# Nanobody mutations against a Bradyrhizobium ubiquitin-like protease family profile domain-containing protein

Target sequence: MADFLFLPVNDASATDLNRRGSHWSFLLVDRRVRGRLVAYHYDSVLGYNDRFAATIAERVGANLQDAPISQQRNEYDCGVFVVDGTRALVSRLAAGPQPDLNLRNLVVDRRAL

Starting nanobody binder, numbered sequentially like the target: QVQLQESGGGLEQPGGSLRLSCATSGVTFSRSRMGWYRQAPGKQRELVATFANEYNIKYADFVEGRFTISRDNAKNTVYLQMNGLRPEDTAVYYCHALTLPDDSFRKYDYWGQGTQVTVSS

Backbone model:
């Protein structure tokens, strides 16, 4: 079984089909300790997706924690933060068993997409 | 030490205006979402507005375009410009900061002590 799981988080409601999600964030779920799953929530607009992240963490049986990530300075780059944040974490996870999960210094680049 | 100090509340007539100020110290705006909440007697505290940055500003539906949240980084101050005041806007207004420090995996909530806004007929 994979030790780590990446899950997208969106502010869309499944019960309101006319409502579109306007903001994306993501969870990194650390599954290495059975019975003590931890979900790290990375949100480039602080606090925006907190309740949606909490719902997903509850459904997967993980303890939700917040994780530092650089903050977007526009209204449209949340997807870039998800992609670049995920790439950075995947690279760190591949490099060793004790990755640095702090993305406070994440630099995003729309052109690199 | 994070400290939030509200001012600018008072008594106003319907249709009038007030500007609330929240002087901050110890708040790093790049790692915080600022906000205004209000609480009327016998009611739960409710969100009025949030300011994460100039592109991520949200208002409660009851604001109906009457209030504007803003932030002056040079003065470390957050404002709520309140226009078109109504008696139902009568409440204690609280400044709020939601902060995620760079070396922490835990958010912190900070609250001011509140400023009374009263709108009489």
């Amino acid at each position: 079984m994979a030790d780590f799981l990446f899950l997208p988080v969106n502010d869309a409601s499944a019960t309101d089909l006319n409502r579109r999600g306007s903001h994306w964030s993501f969870l990194l779920v650390d599954r290495r300790v059975r019975g003590r799953l931890v979900a790290y929530h990375y949100d480039s607009v602080l606090g925006y997706n907190d309740r949606f992240a909490a719902t997903i963490a509850e459904r997967v049986g993980a303890n939700l924690q917040d994780a530092p990530i650089s903050q977007q300075r526009n209204e449209y780059d949340c997807g870039v933060f998800v992609v670049d944040g995920t790439r950075a974490l995947v690279s760190r996870l591949a490099a060793g068993p004790q990755p640095d999960l702090n993305l406070r210094n994440l630099v995003v680049d729309r052109r690199a997409l | 030490q994070v400290q939030l100090q509200e001012s600018g509340g008072g008594l106003e007539q319907p249709g009038g205006s007030l500007r609330l100020s929240c002087a901050t110290s110890g708040v790093t705006f790049s790692r915080s979402r600022m906000g205004w909440y209000r609480q009327a007697p016998g009611k739960q505290r409710e969100l009025v507005a949030t300011f994460a940055n100039e592109y991520n500003i949200k208002y409660a539906d009851f604001v109906e375009g009457r209030f504007t949240i803003s932030r002056d980084n040079a003065k470390n101050t957050v404002y709520l410009q309140m226009n078109g005041l109504r008696p139902e806007d009568t409440a204690v207004y609280y400044c709020h900061a939601l902060t995620l420090p760079d070396d922490s995996f835990r958010k912190y909530d900070y609250w001011g002590q509140g400023t009374q806004v009263t709108v009489s007929s």

All structures and effects on binding here are computed, reflecting a model's assessment of the interface rather than a measurement.

## P101G

Problem: The binder's CDR3 residue Pro101 only grazes target Pro68. Does P101G improve predicted binding over the starting design?

Solution: No, it is a predicted regression. The model finds no reliable pose, perhaps because the loop needs proline's rigidity.

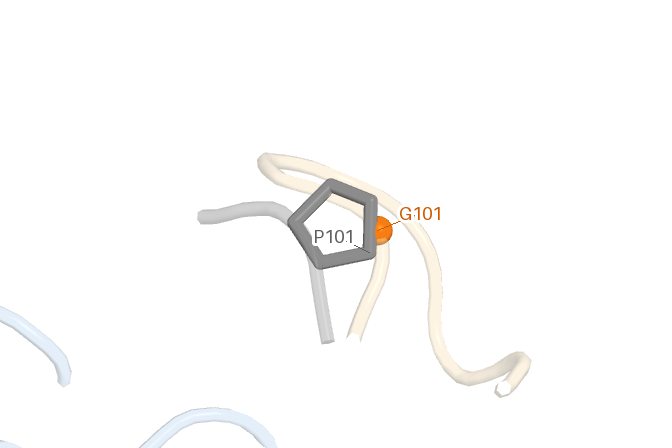
P101G, with no target residue near enough to draw; close-ups show old side chains gray, new ones orange and target residues blue. These views use one predicted model apiece and draw its polar contacts as dashes; the discussion ignores those that don't recur across predictions.

## A52G

Problem: Ala52, in the binder's CDR2, has no lasting target contact. Would the A52G mutant bind better or worse than the running best, still the starting design?

Solution: Neither; the prediction is about the same, so alanine stays. Glycine makes no steady contact either, suggesting the lost methyl group contributes little.

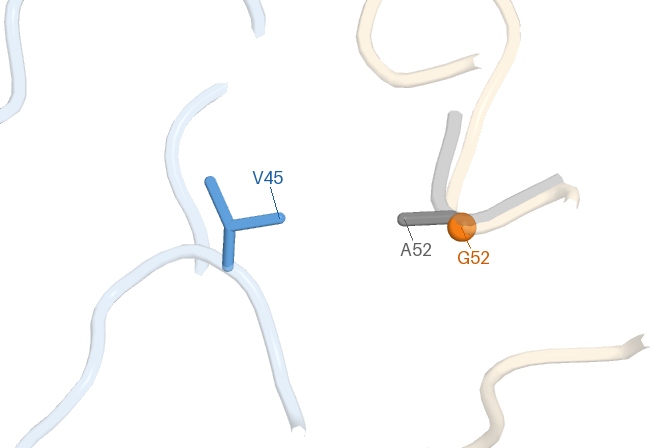
A52G beside target Val45.

## N56P

Problem: The binder's Asn56, in CDR2, rests against target Val45 and hydrogen-bonds to the backbone of target Asn74. Does N56P leave binding better or worse?

Solution: Better, by prediction, and this mutant becomes the running best. Pro56 trades those contacts for packing against target Glu75. Binder Asn53 now meets target Arg73, and binder Phe105 gains packing and a backbone hydrogen bond with target Gln65. Proline may hold CDR2 in a favorable shape.

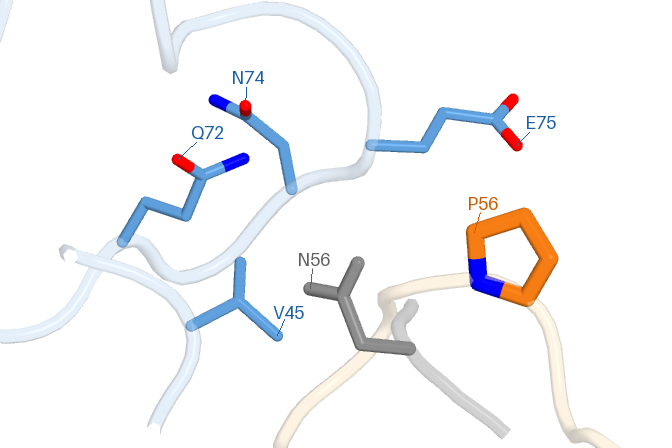
N56P with target Val45, Gln72, Asn74 and Glu75.

## K107V

Problem: The binder's Lys107, in CDR3, forms salt bridges with target Asp50 and Asp66, makes a backbone hydrogen bond with Asp66, and lies against Leu46 and Asp66. Does K107V damage the interface?

Solution: Yes, predicted binding suffers badly. No dependable pose emerges, probably because short, uncharged valine cannot pair with the aspartates.

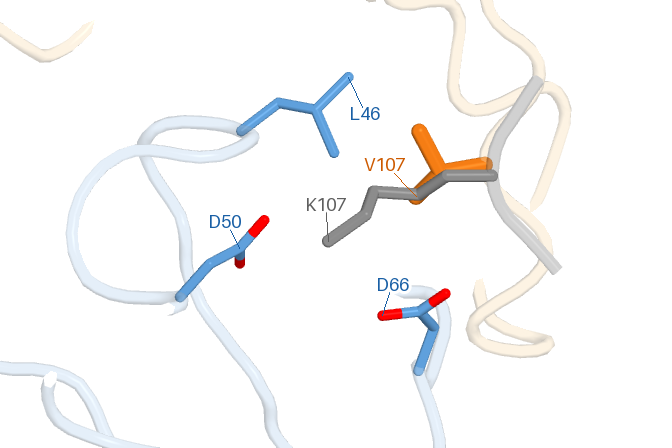
K107V overlaid on the earlier pose, with target Leu46, Asp50 and Asp66.

## Y55G

Problem: In the running best, the binder's CDR2 residue Tyr55 contacts target His23, Val45, Tyr48 and Glu75. What would you expect from Y55G?

Solution: Expect much weaker binding. Gly55 merely brushes target Gln72 and Arg73, and the pose shifts: binder Asn53 loses its hold on those two residues, while CDR3 contacts rearrange. The ring probably helps seat CDR2.

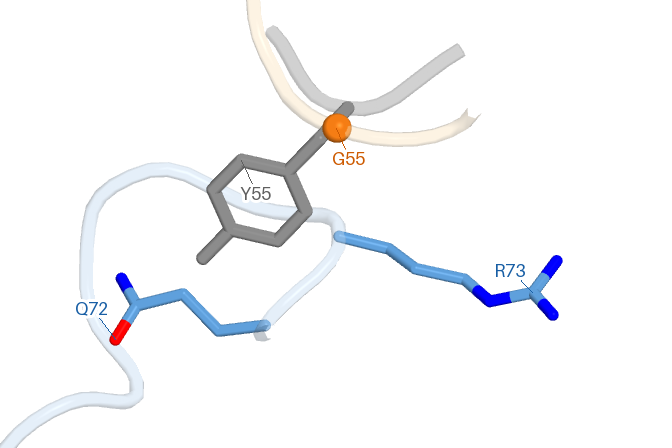
Y55G with target Gln72 and Arg73, the old binder overlaid on the new pose.

## Y55K

Problem: Binder Tyr55 lies against target His23, Val45, Tyr48 and Glu75. Is Y55K an improvement?

Solution: No, the model predicts a regression. Lys55 only skims target Arg73 and Asn74. A flexible chain seems a poor replacement for a flat ring, and its charge may sit badly near that arginine.

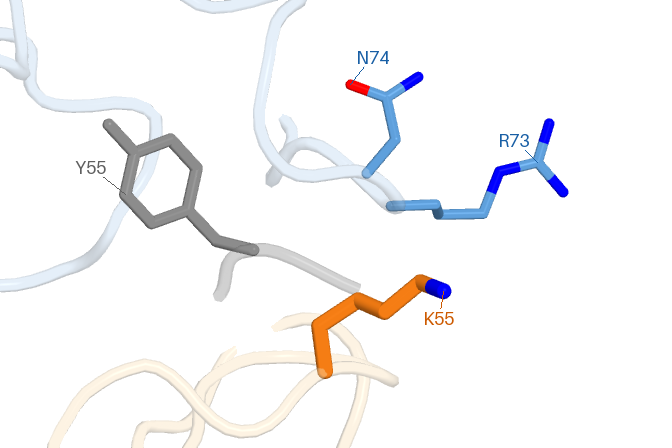
Y55K with target Arg73 and Asn74, the old binder overlaid on the new pose.

## F105M

Problem: The binder's Phe105, in CDR3, nestles among target Tyr40, Gln65, Asp66, Ala67, Pro68, Leu101 and Asn102, with a backbone hydrogen bond to Gln65. Would F105M bind better or worse than the running best?

Solution: Far worse, the model predicts. Met105 keeps only target Tyr40, Ala67 and Pro68, and binder Asp103 loses its salt bridge to target Arg104. Though hydrophobic, methionine apparently cannot fill this site as the ring does.

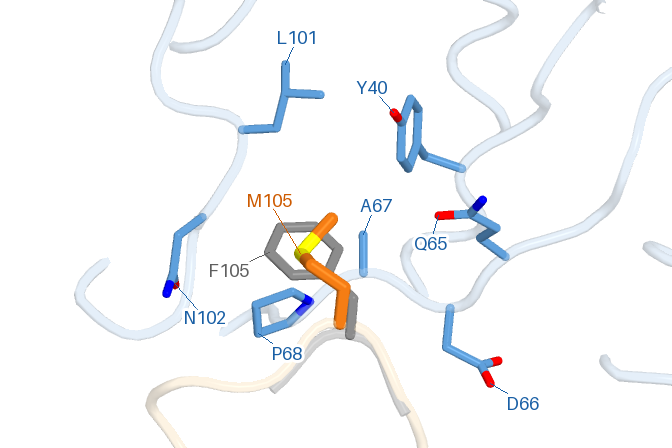
F105M with target Tyr40, Gln65 through Pro68, Leu101 and Asn102.

## K107E

Problem: Binder Lys107 pairs with target Asp50 and Asp66. Does K107E leave binding better or worse?

Solution: Much worse in the prediction, with no trustworthy pose. Glutamate would face two like charges. Together with valine's result, this suggests the site needs a positive partner.

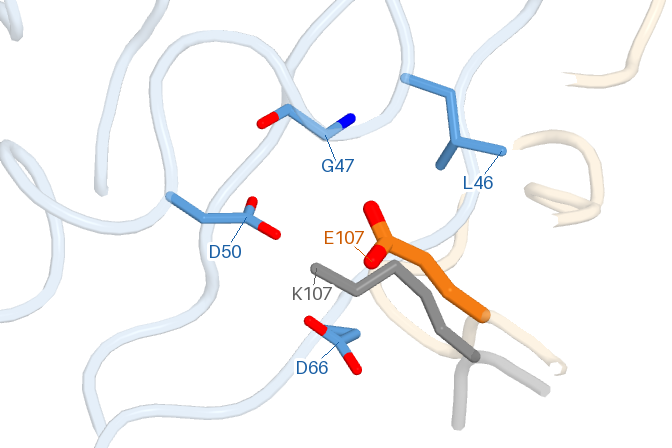
K107E overlaid on the earlier pose, with target Leu46, Gly47, Asp50 and Asp66.

## F105R

Problem: Binder Phe105 occupies the site lined by target Tyr40, Ala67, Pro68 and Leu101. Does F105R harm the interface?

Solution: Yes, binding is expected to suffer greatly. The model cannot place this mutant with confidence. Arginine is large, but it lacks the ring and would likely bury a charge among nonpolar groups.

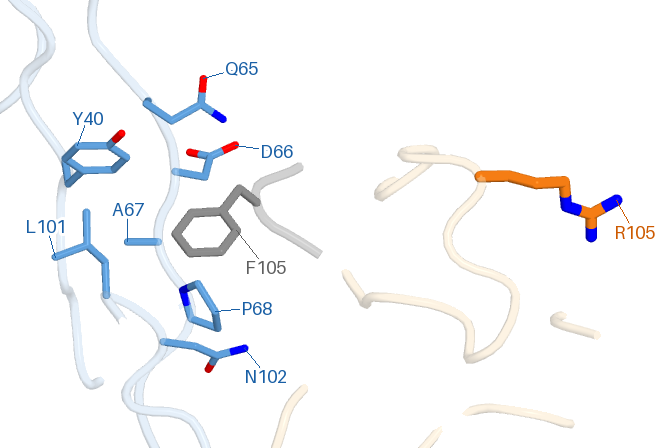
F105R overlaid on the earlier pose, with target Tyr40, Gln65 through Pro68, Leu101 and Asn102.

## P101M

Problem: Binder Pro101 has just a glancing contact with target Pro68. What would you expect from P101M?

Solution: Expect far weaker binding, with no convincing pose. So slight a contact cannot explain this. Since both glycine and methionine fare worse, proline's constraint on the CDR3 backbone is the likelier reason.

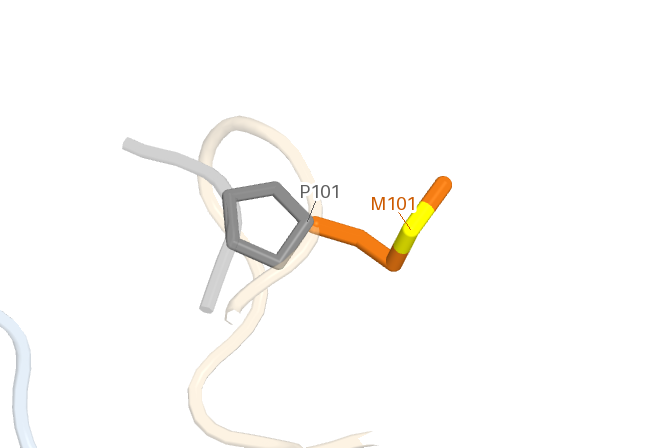
P101M, with no target residue near enough to draw.

## A52V

Problem: In the running best, binder Ala52 lightly brushes target Val45. Does A52V improve binding?

Solution: Yes, it is a predicted improvement, and joins N56P in the running best. Val52 fits against target Val45 and Gln72, and binder Ile57 also reaches that valine. The branched side chain seems to fill space that alanine and glycine leave empty.

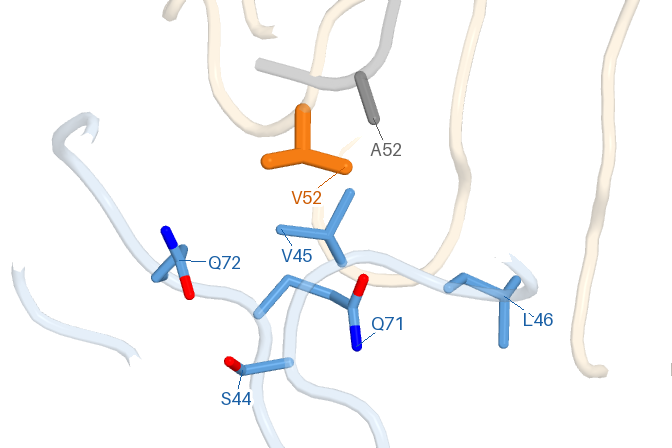
A52V with target Ser44, Val45, Leu46, Gln71 and Gln72.

## S104D

Problem: The binder's Ser104, in CDR3, hardly reaches target Pro68. Would S104D bind better or worse than the running best?

Solution: Worse, according to the model. Asp104 finds no steady partner. Binder Leu100 gains target Asp66 and Ala67, but binder Phe105 loses target Gln65 and Asn102. Another negative charge after the binder's Asp102 and Asp103 may distort the loop.

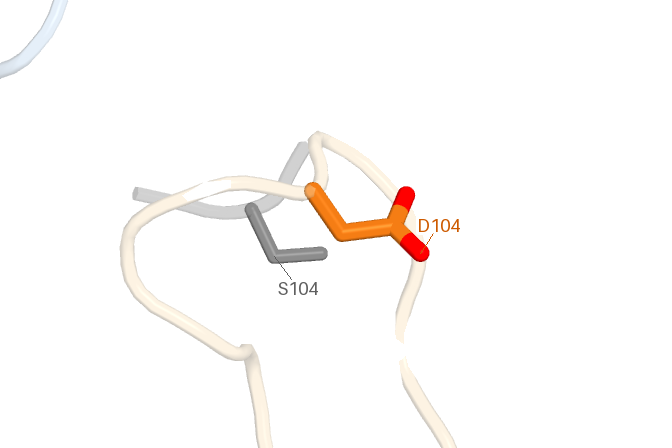
S104D, with no target residue near enough to draw.

## S30D

Problem: Ser30, in the binder's CDR1, makes marginal contact with target Gln71. Does S30D leave binding better or worse?

Solution: Neither; predicted binding looks about equal, and serine stays. Asp30 is just as loosely engaged with target Gln71, so this position probably lies at the interface's edge.

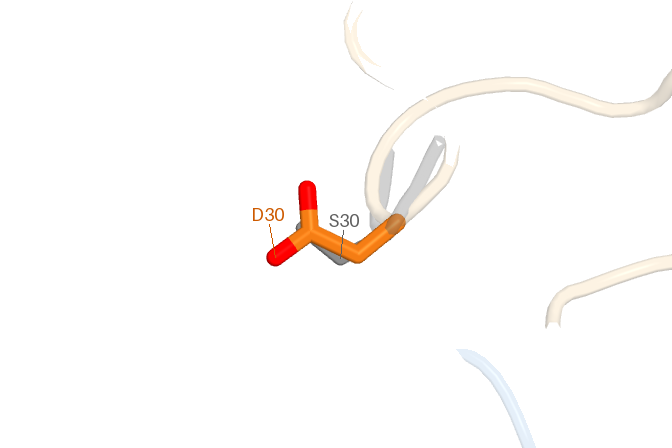
S30D, with no target residue near enough to draw.

## Y55F

Problem: In the current running best, binder Tyr55 rests on target Arg73 and Asn74. Does Y55F damage the interface?

Solution: No, predicted binding holds, though without a gain tyrosine stays. Phe55 keeps both contacts. Set beside glycine and lysine, this suggests that the ring matters and the hydroxyl is dispensable.

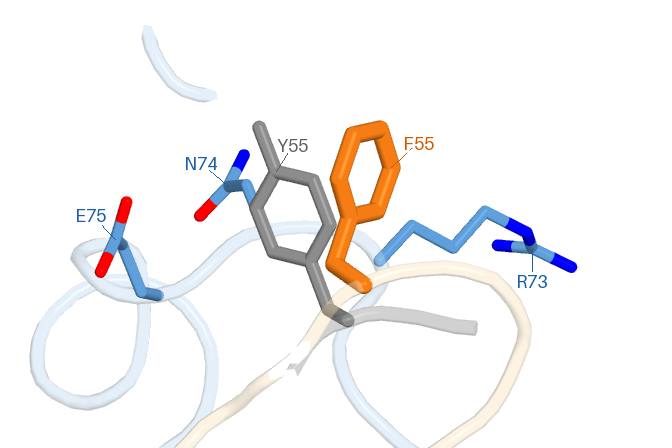
Y55F with target Arg73, Asn74 and Glu75.

## R33E

Problem: The binder's Arg33, in CDR1, hydrogen-bonds to the backbone of target Leu46. What would you expect from R33E?

Solution: Expect much weaker binding. The mutant has no well-defined pose. Arginine probably donates its hydrogen bond to a backbone carbonyl, which the shorter, negative glutamate cannot do.

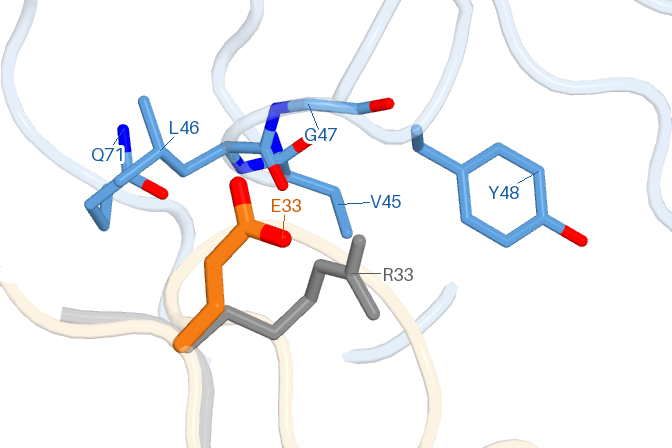
R33E overlaid on the earlier pose, with target Val45 through Tyr48 and Gln71.

## L100I

Problem: The binder's Leu100, in CDR3, sits against target Leu46 and Pro68. Is L100I an improvement?

Solution: Yes, the prediction improves, and L100I enters the running best. Ile100 keeps both contacts and adds target Asp66 and Ala67, so branching nearer the backbone seems to fit this surface better. Binder Glu54 gains a salt bridge to target Arg73, and binder Tyr55 meets target Val45. The gain comes despite binder Phe105 losing target Gln65 and the binder's framework Arg71 approaching the like-charged target Arg73.

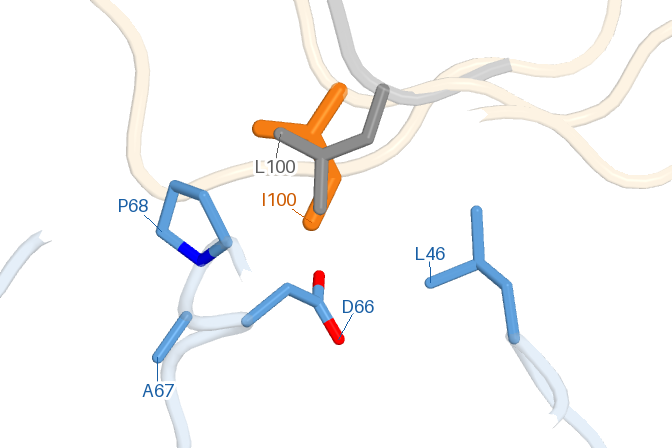
L100I with target Leu46, Asp66, Ala67 and Pro68.

## E54F

Problem: Glu54, in the binder's CDR2, forms a salt bridge with target Arg73. Would E54F bind better or worse than the running best?

Solution: Worse, as modelled. Phe54 scarcely contacts that arginine, binder Tyr55 loses target Val45, and binder Ile100 loses target Asp66. An aromatic ring can stack on arginine, but here charge pairing appears more useful.

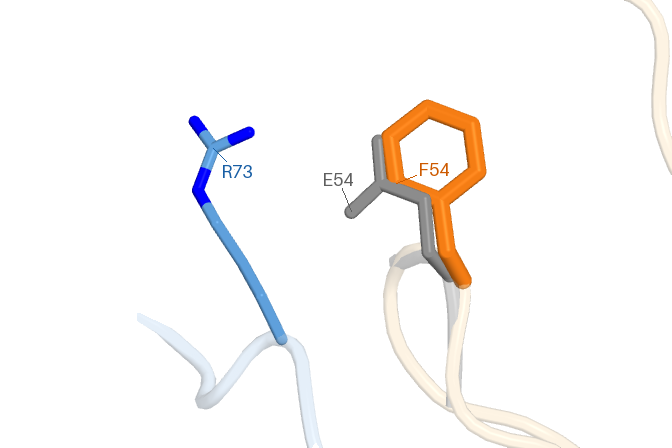
E54F beside target Arg73.

## V52T

Problem: Binder Val52 is tucked against target Val45 and Gln72. Does V52T leave binding better or worse?

Solution: Worse, by prediction. Thr52 keeps target Gln72 and hydrogen-bonds to target Gln71, but loses target Val45. Other hydrogen bonds form, including binder Tyr55 to target Glu75, yet binder Asn53 loses its bond to target Gln72 and binder Glu54 its salt bridge. Threonine resembles valine in shape, so its polarity is the likely cost.

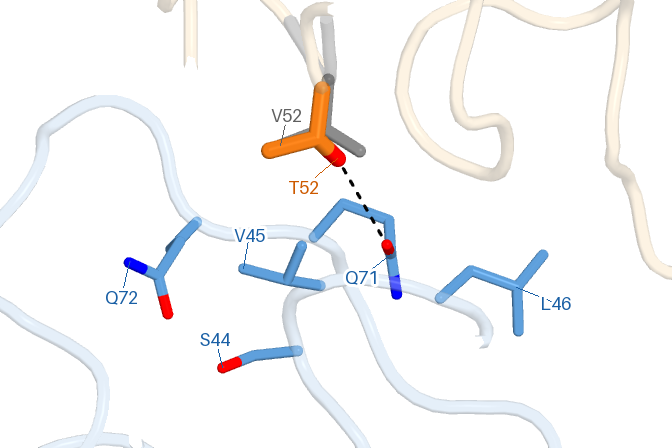
V52T with target Ser44, Val45, Leu46, Gln71 and Gln72.

## R33Y

Problem: Binder Arg33 reaches the backbone of target Leu46 with a hydrogen bond. Does R33Y harm the interface?

Solution: Yes, predicted binding suffers severely, and no credible pose is found. Tyrosine can donate a hydrogen bond but, like glutamate, presumably cannot reproduce arginine's geometry and positive charge.

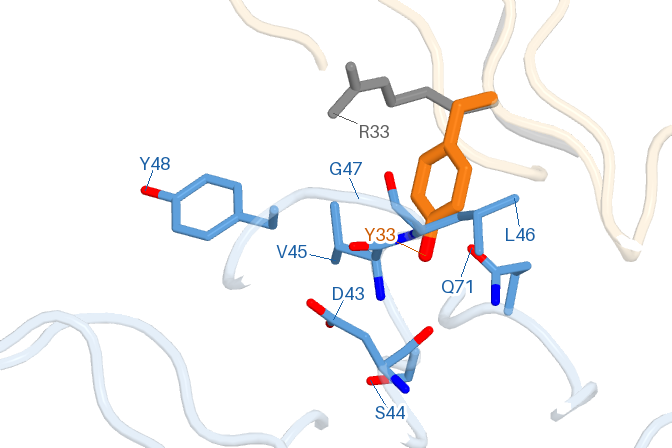
R33Y overlaid on the earlier pose, with target Asp43 through Tyr48 and Gln71.

## The final design

The best design carries N56P, A52V and L100I. It has a confidently modelled interface and is predicted to bind far better than the start.

Final sequence: QVQLQESGGGLEQPGGSLRLSCATSGVTFSRSRMGWYRQAPGKQRELVATFVNEYPIKYADFVEGRFTISRDNAKNTVYLQMNGLRPEDTAVYYCHALTIPDDSFRKYDYWGQGTQVTVSS

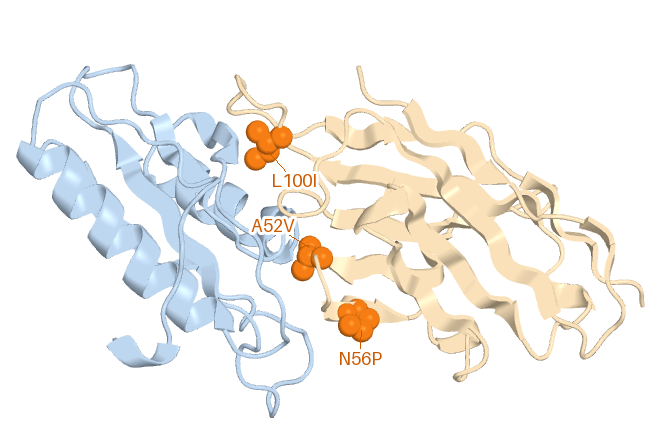
The final complex, with the target pale blue, the binder pale orange and the mutated side chains as orange spheres.

## What this target wants

In the binder's CDR3, the predictions favor aromatic Phe105 in the site around target Tyr40, Ala67, Pro68 and Leu101, and positive Lys107 against target Asp50 and Asp66. Branched, nonpolar Ile100 suits target Leu46 and the stretch from Asp66 to Pro68. In CDR1, they favor Arg33 bonded to the backbone of target Leu46.

In CDR2, they favor nonpolar Val52 against target Val45, negative Glu54 opposite target Arg73, and an aromatic ring at binder position 55. The binder's Pro56 and Pro101 are also preferred, probably for loop shape.

The predictions argue against replacing the binder's Arg33, Pro101 or Lys107, removing the rings at 55 or 105, or removing the charge at 54. They also disfavor polar threonine at binder position 52 and an added negative charge at 104.